# Designing a minibinder against a PadR domain protein

The target is a transcription regulator PadR N-terminal domain-containing protein from Nostocales.

Target sequence: MGDTTTKKVREAAYPLSDLEEIILSVLSGRDKLYGLQISKTIEAGSGGKLQIGFGSLYPALRRLEARKLVESQWGDEEPEERGGARRRYYKITSSGEEVLREKINIRESIAKYEPVIA

Starting binder: KKEVKEKLEKKLKEAEKNKMDKDELEAWAEDLFDQLDLDDDEEVEKWGMVDKFFKKIKKKEEEEEEQ

In silico complex, binder last:
Amino acid sequence: MGDTTTKKVREAAYPLSDLEEIILSVLSGRDKLYGLQISKTIEAGSGGKLQIGFGSLYPALRRLEARKLVESQWGDEEPEERGGARRRYYKITSSGEEVLREKINIRESIAKYEPVIA
Amino acid sequence: KKEVKEKLEKKLKEAEKNKMDKDELEAWAEDLFDQLDLDDDEEVEKWGMVDKFFKKIKKKEEEEEEQ
Repeated sequence: MGDTTTKKVREAAYPLSDLEEIILSVLSGRDKLYGLQISKTIEAGSGGKLQIGFGSLYPALRRLEARKLVESQWGDEEPEERGGARRRYYKITSSGEEVLREKINIRESIAKYEPVIA
Repeated sequence: KKEVKEKLEKKLKEAEKNKMDKDELEAWAEDLFDQLDLDDDEEVEKWGMVDKFFKKIKKKEEEEEEQ
């Protein structure tokens, strides 16, 4: 009981950065996307207010992969006809969906909770 | 990995000269960096070079549109 509770608290207390949460939100409920799609979706979905460079995007993807919240695979495209390179696609995992949902639910629960009377 | 930096610089010059699609360059860079198994610091540095290149091209395009 205590070990399991402590493990859950540490995992929940290891917070998603703002960028990590945004990436999961882009991938949530969708088919796989490659890095440039993720970057463009963030820019477009934010009305141009968030412009995420690859130097920030890819380290965040690596951290999400390390936590198994995202996974990736190379696509099956024939690269020589398309500029010579395969694309690496990223997909949110079920664990990633759960972590994202829990963060959103906690925030919403706090926002609608009646202030404690001191 | 001096070789990675030189390869990337050469490709970025070719991309600028030939006006290579941003999409194609990103795919090429991701494939290259994976093949070389860069550590985290190297990956940040090399993607930073790509980012600087794209900012340079975007700024030029915006200046041309305004003029």

All structures and effects described here come from computer prediction, not measurement.

1. What does D23E/E26H/D31N do in the binder's helix 2? Result: it outperforms the starting design in silico and becomes the template, the design on which further substitutions are made. The longer Glu23 keeps its contacts with the target's Tyr34, Leu36 and Arg87 and adds a salt bridge to Lys40. His26 retains the contacts with target Leu36, Phe54 and Tyr58, but hydrogen-bonds to Arg87 instead of pairing with its charge. Asn31 gains a hydrogen bond to the target's Arg86 backbone. These new polar links may outweigh a few losses nearby, though no single substitution can be credited.

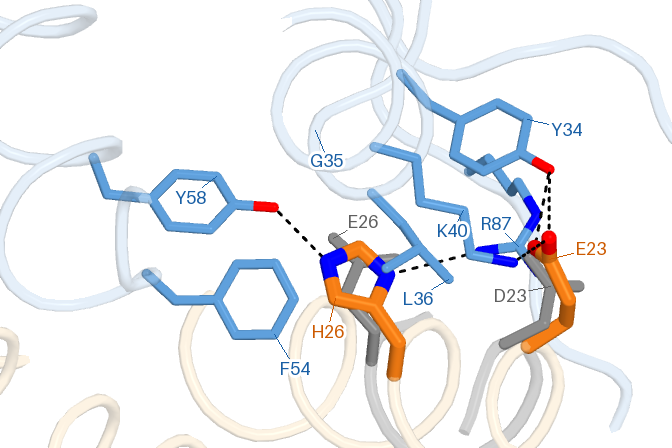
E26H and D23E appear near target Tyr34, Leu36, Lys40, Tyr58 and Arg87, with old side chains gray, new ones orange and target residues blue. Dashes in these pictures mark polar contacts in a single prediction; only those that persist from model to model count as bonds in the text.

2. How does E23Q/E30W, also in helix 2, fare? Result: predicted affinity is far lower, and the template stays. No reliable binding arrangement emerges. Gln23 lacks the charge that paired with target Lys40 and Arg87, while Trp30 puts a bulky ring where glutamate hydrogen-bonded to Tyr58 and the Arg88 backbone. Either could be responsible.

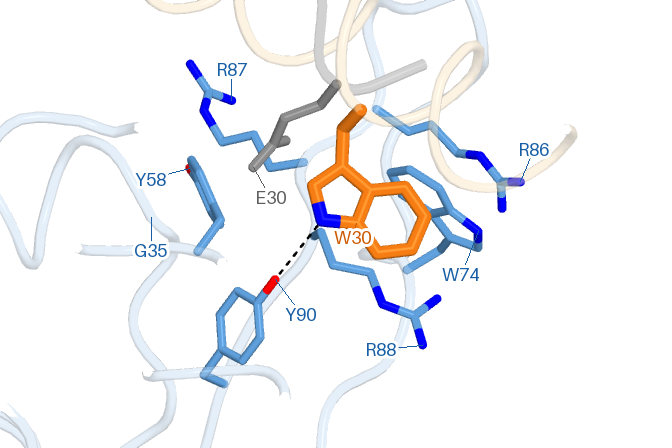
E30W is shown with target Tyr58, Trp74 and Arg88.

3. What about E30Y/E43G, in helices 2 and 3? Result: the pair underperforms in silico and is dropped. Tyr30 lies against the target's Tyr58, Trp74 and Arg88 and hydrogen-bonds to Tyr90, but loses the glutamate's hydrogen bonds. Gly43 gives up a salt bridge to target Arg62 and may loosen its helix. The added ring apparently does not compensate.

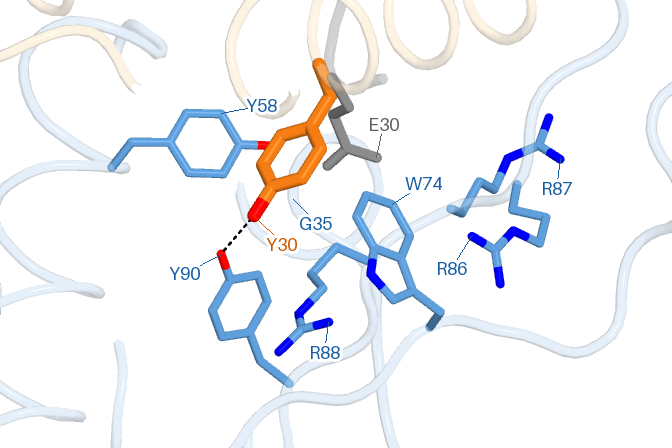
E30Y is shown with target Tyr58, Trp74, Arg88 and Tyr90.

4. What happens with A27L/E43D, in the same two helices? Result: predicted affinity falls sharply, so the template is unchanged. Asp43 preserves the salt bridge to target Arg62. Leu27 extends alanine's contact with target Arg87 to Ala85 and Arg86, while the binder's Glu23 loses its hydrogen bond to Tyr34. A greasy side chain may suit this charged loop poorly.

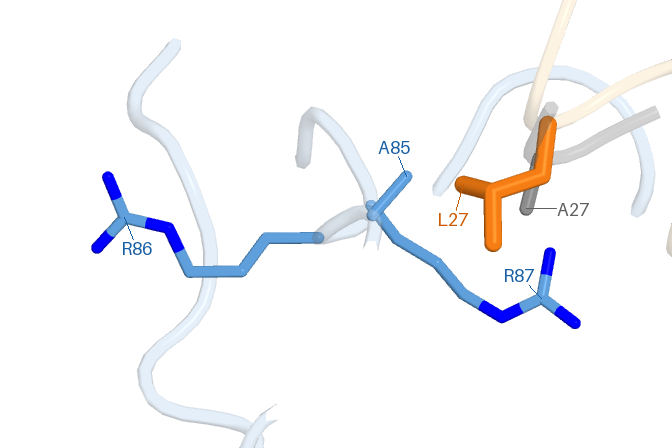
A27L is shown with target Ala85, Arg86 and Arg87.

5. How does E24M/D51G, in helices 2 and 3, compare? Result: it underperforms by a wide margin in silico and is discarded. Position 24 only grazes the target with either side chain. Asp51, however, rested against target Gly53 and Phe54 and hydrogen-bonded to the backbone of Phe54 and Gly55. Glycine cannot supply those side-chain bonds, making their loss the likelier cause.

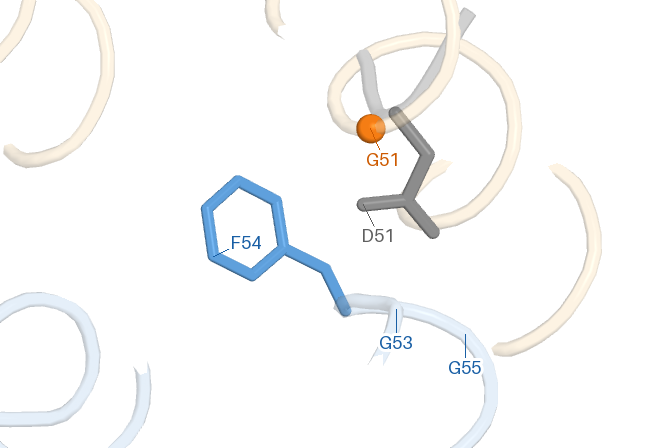
D51G is shown with target Gly53, Phe54 and Gly55.

6. What does D34V/D51I do to those helices? Result: predicted affinity is much lower, and the template stands. The complex cannot be modelled with confidence. In the template, Asp34 lies against target Trp74 and Asp51 bonds to the target's backbone. Both replacements are branched and nonpolar, unable to accept hydrogen bonds through their side chains.

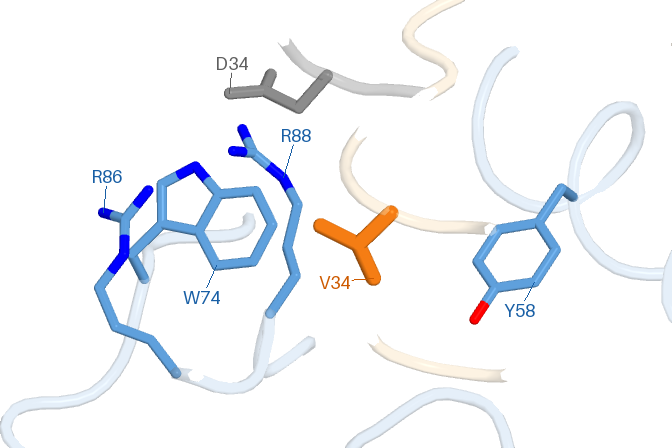
D34V, laid onto the template's pose, is shown with target Trp74, Arg86 and Arg88.

7. And L8I/K19I, in helix 1 and the following loop? Result: the variant heavily underperforms in silico and is set aside. Its placement on the target is uncertain, yet neither original residue made a lasting contact, so the interface offers no explanation. The binder's own fold may be disturbed.

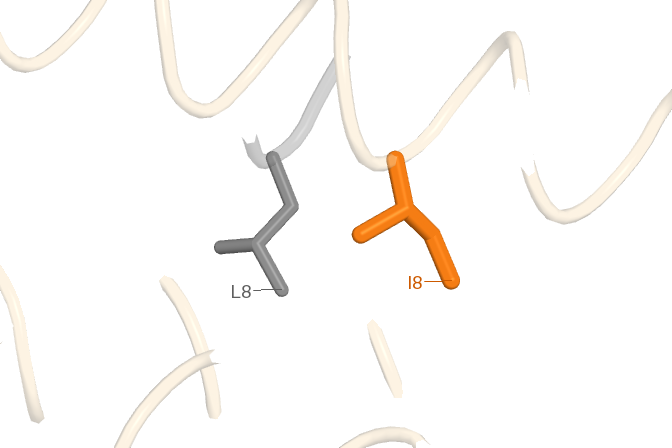
L8I is shown with no target residue close enough to draw.

8. How does D34Y/D51H fare in helices 2 and 3? Result: predicted affinity drops steeply, leaving the template in place. No dependable complex is found with these rings replacing the aspartates beside target Trp74 and Gly55. Trials 5, 6 and 8 together suggest that position 51 needs a small hydrogen-bond acceptor, although none changes it alone.

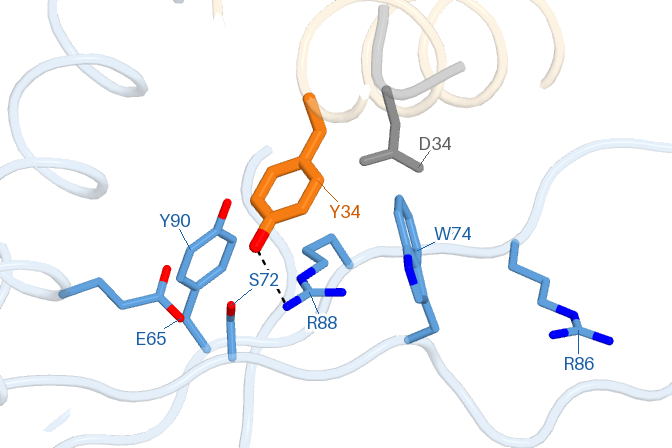
D34Y is shown with target Trp74, Arg86, Arg88 and Tyr90.

9. What follows from D40E/V44W in helix 3? Result: predicted affinity is lower, and the pair is not kept. Glu40 touches target Pro59 and moves its salt bridge from Arg62 to Arg63. Trp44 settles against target Gly55, which valine only brushed. Losing the Arg62 pairing may cost more than the extra bulk returns.

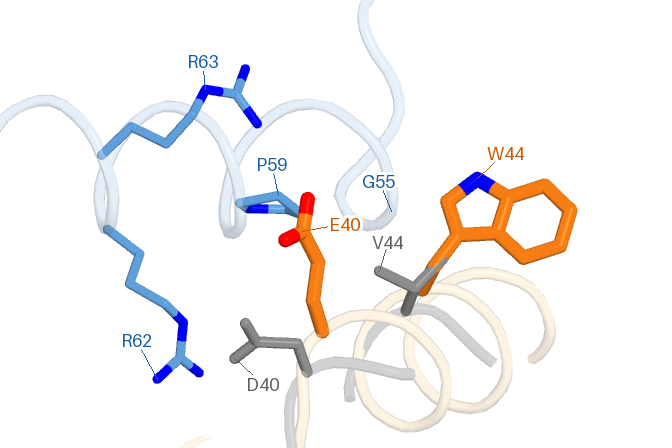
V44W and D40E are shown with target Gly55, Pro59, Arg62 and Arg63.

10. What about E43P/F54Y, also in helix 3? Result: it underperforms severely in silico, and the template remains. No trustworthy bound structure results. Proline removes the charge that paired with target Arg62 and tends to break helices. Tyr54 adds a hydroxyl where the binder's Phe54 met the target's Phe54. Their effects cannot be separated.

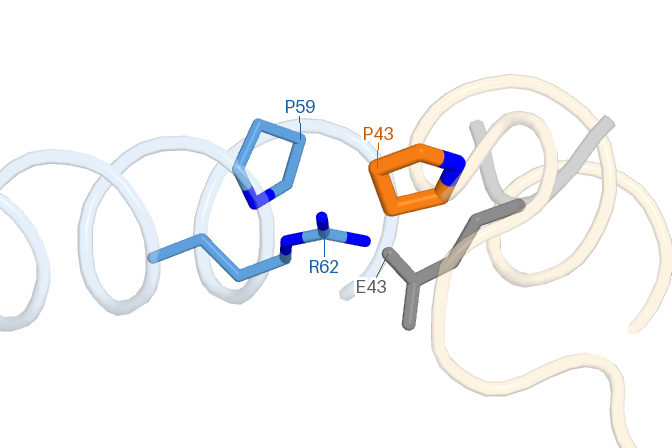
E43P is shown with target Pro59 and Arg62.

11. How does A27D/V44D, in helices 2 and 3, compare? Result: predicted affinity is higher, and this variant becomes the template. Asp27 adds a salt bridge to target Arg87, while Asp44 lies against Pro59 and pairs with Arg62. The binder's Asp34 also gains a salt bridge to Arg86, although Glu23 loses its links to Tyr34 and Lys40. Acids seem to suit these arginine-lined sites better than the larger hydrophobic residues of trials 4 and 9.

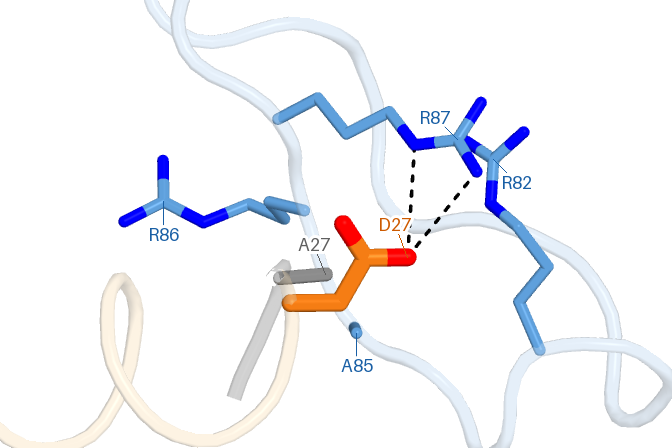
A27D is shown with target Arg82, Arg86 and Arg87.

12. What does E23L/N31M do in helix 2? Result: the pair falls far short of the template in silico and is dropped. Its binding position is unresolved. Leucine cannot reproduce Glu23's salt bridge to target Arg87, and methionine is a poor stand-in for Asn31's hydrogen bond to the Arg86 backbone. As in trial 2, losing the acid at 23 may matter.

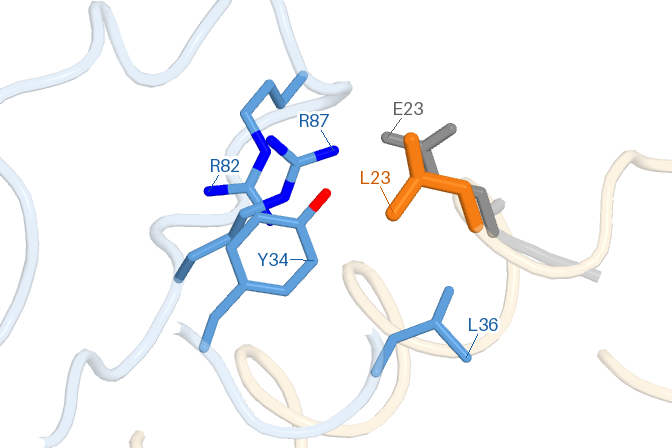
E23L is shown with target Tyr34, Leu36 and Arg87.

13. What happens with K1S/G48I, at the binder's N-terminus and in helix 3? Result: it outperforms the template in silico and replaces it. The contacts do not explain why. Position 1 has no lasting target contact, Ile48 skims target Gly55 as glycine did, and the binder's Asp44 loses contact with Pro59. Replacing a flexible glycine may steady the helix.

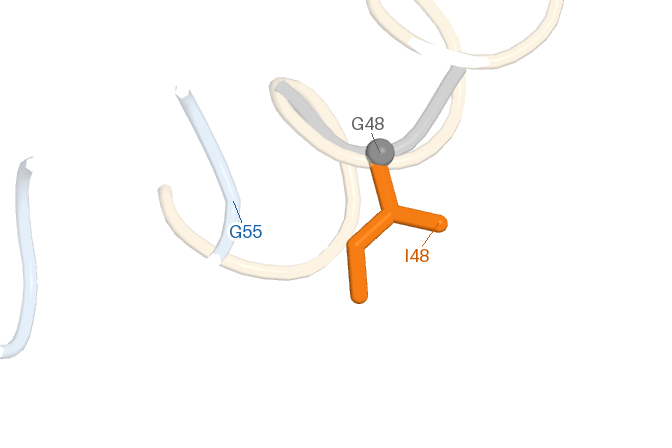
G48I is shown with target Gly55.

14. And D21S/K59A, in the loop before helix 2 and in helix 3? Result: predicted affinity is essentially unchanged, so the template is retained. Neither position engages the target steadily, before or after. The binder's His26 picks up a contact with target Tyr34 without evident benefit.

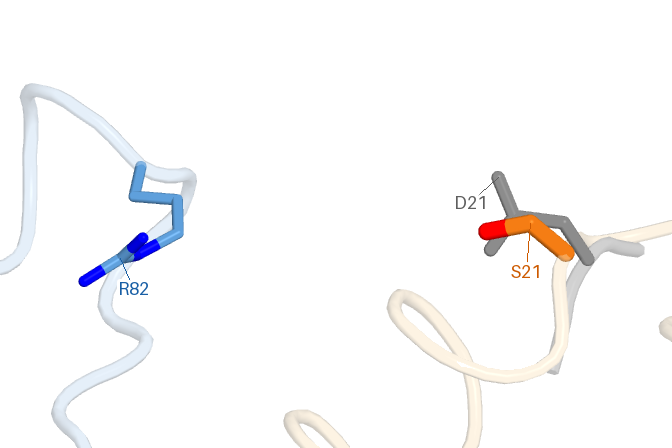
D21S is shown with target Arg82.

15. How does I57V/E65A fare in helix 3? Result: this variant underperforms in silico and is not adopted. Neither site holds a persistent target contact, but the binder's Asp34 loses its contact with target Trp74 while His26 and Glu30 gain others. The cause is unclear, though the smaller valine might alter the packing between the binder's helices.

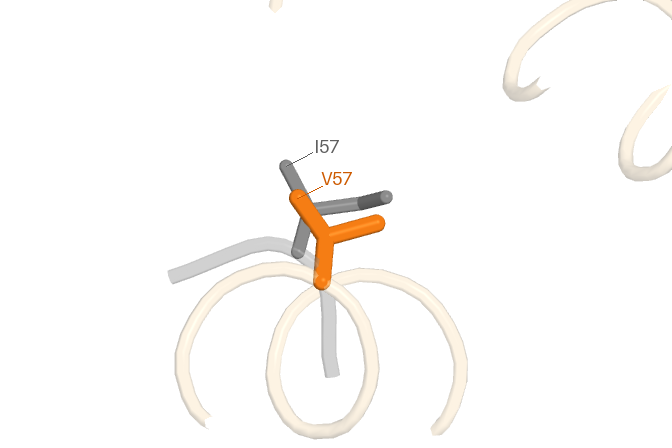
I57V is shown with no target residue close enough to draw.

16. What does K22E/D34P do in helix 2? Result: predicted affinity is far lower, and the template holds. Lys22 lay against target Leu36 and Phe54, whereas Glu22 gains a salt bridge to Lys40 but leaves Phe54. Pro34 loses both the Trp74 contact and the Arg86 salt bridge, and may distort the helix.

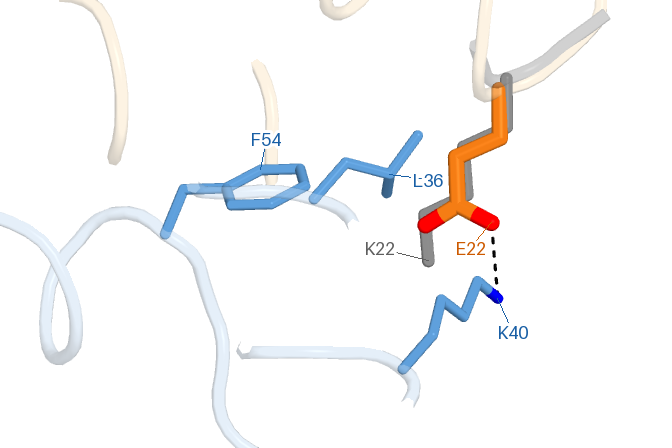
K22E is shown with target Leu36, Lys40 and Phe54.

17. What about K22E/I57V, in helices 2 and 3? Result: it underperforms greatly in silico and is discarded. Glu22 again trades target Phe54 for Lys40, and Val57 has no steady target contact. The binder's Asp27 and Asp34 lose their packing against Arg87 and Trp74, respectively. The drop exceeds that of trial 15, which shares I57V, suggesting that lysine's long hydrocarbon stem is worth more than the new salt bridge.

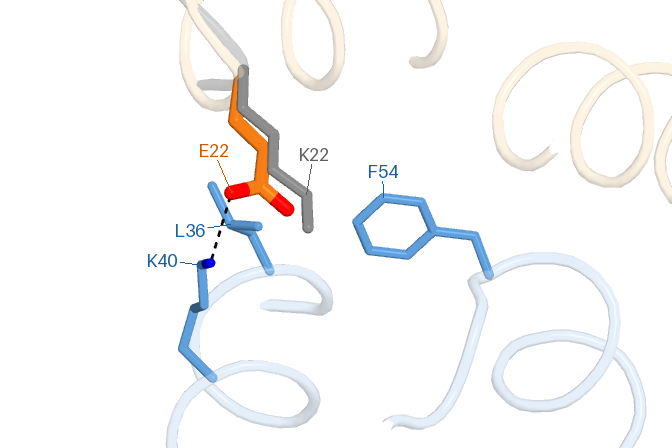
K22E is shown beside target Leu36, Lys40 and Phe54.

The best design is the template from trial 13. It carries K1S/D23E/E26H/A27D/D31N/V44D/G48I, has a confidently modelled interface and far outperforms the starting design in silico.

Final binder: SKEVKEKLEKKLKEAEKNKMDKEELHDWAENLFDQLDLDDDEEDEKWIMVDKFFKKIKKKEEEEEEQ

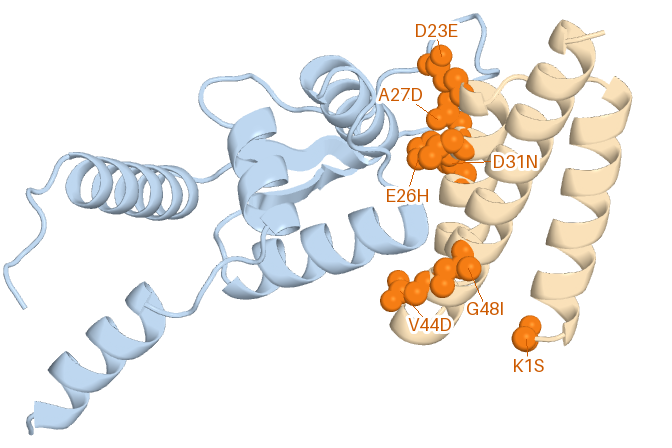
The whole final complex shows the target in pale blue and the binder in pale orange, with side chains that differ from the start as orange spheres.

What does this target want from a binder? The predictions favor acids facing its arginines: Glu23 and Asp27 at target Arg87, with Asp27 also reaching Arg82; Asp34 at Arg86; and Asp40 and Asp44 at Arg62. They also favor well-placed hydrogen-bonding groups, with Glu23 at target Tyr34, His26 at Tyr58, Asn31 at the Arg86 backbone and Asp51 at the backbone of Phe54 and Gly55.

Rings and long carbon stems supply the packing. The binder's Lys22 and His26 cover target Leu36 and Phe54, its Trp47 and Phe54 also meet target Phe54, and its Glu30 and Asp34 rest against Trp74.

Although every trial combines substitutions, the predictions argue against large hydrophobic residues at the binder's polar sites, an acid at 22, replacement of Asp51, and proline within the contacting helices. Positions away from the target also call for care, since changes there can move predicted affinity either way.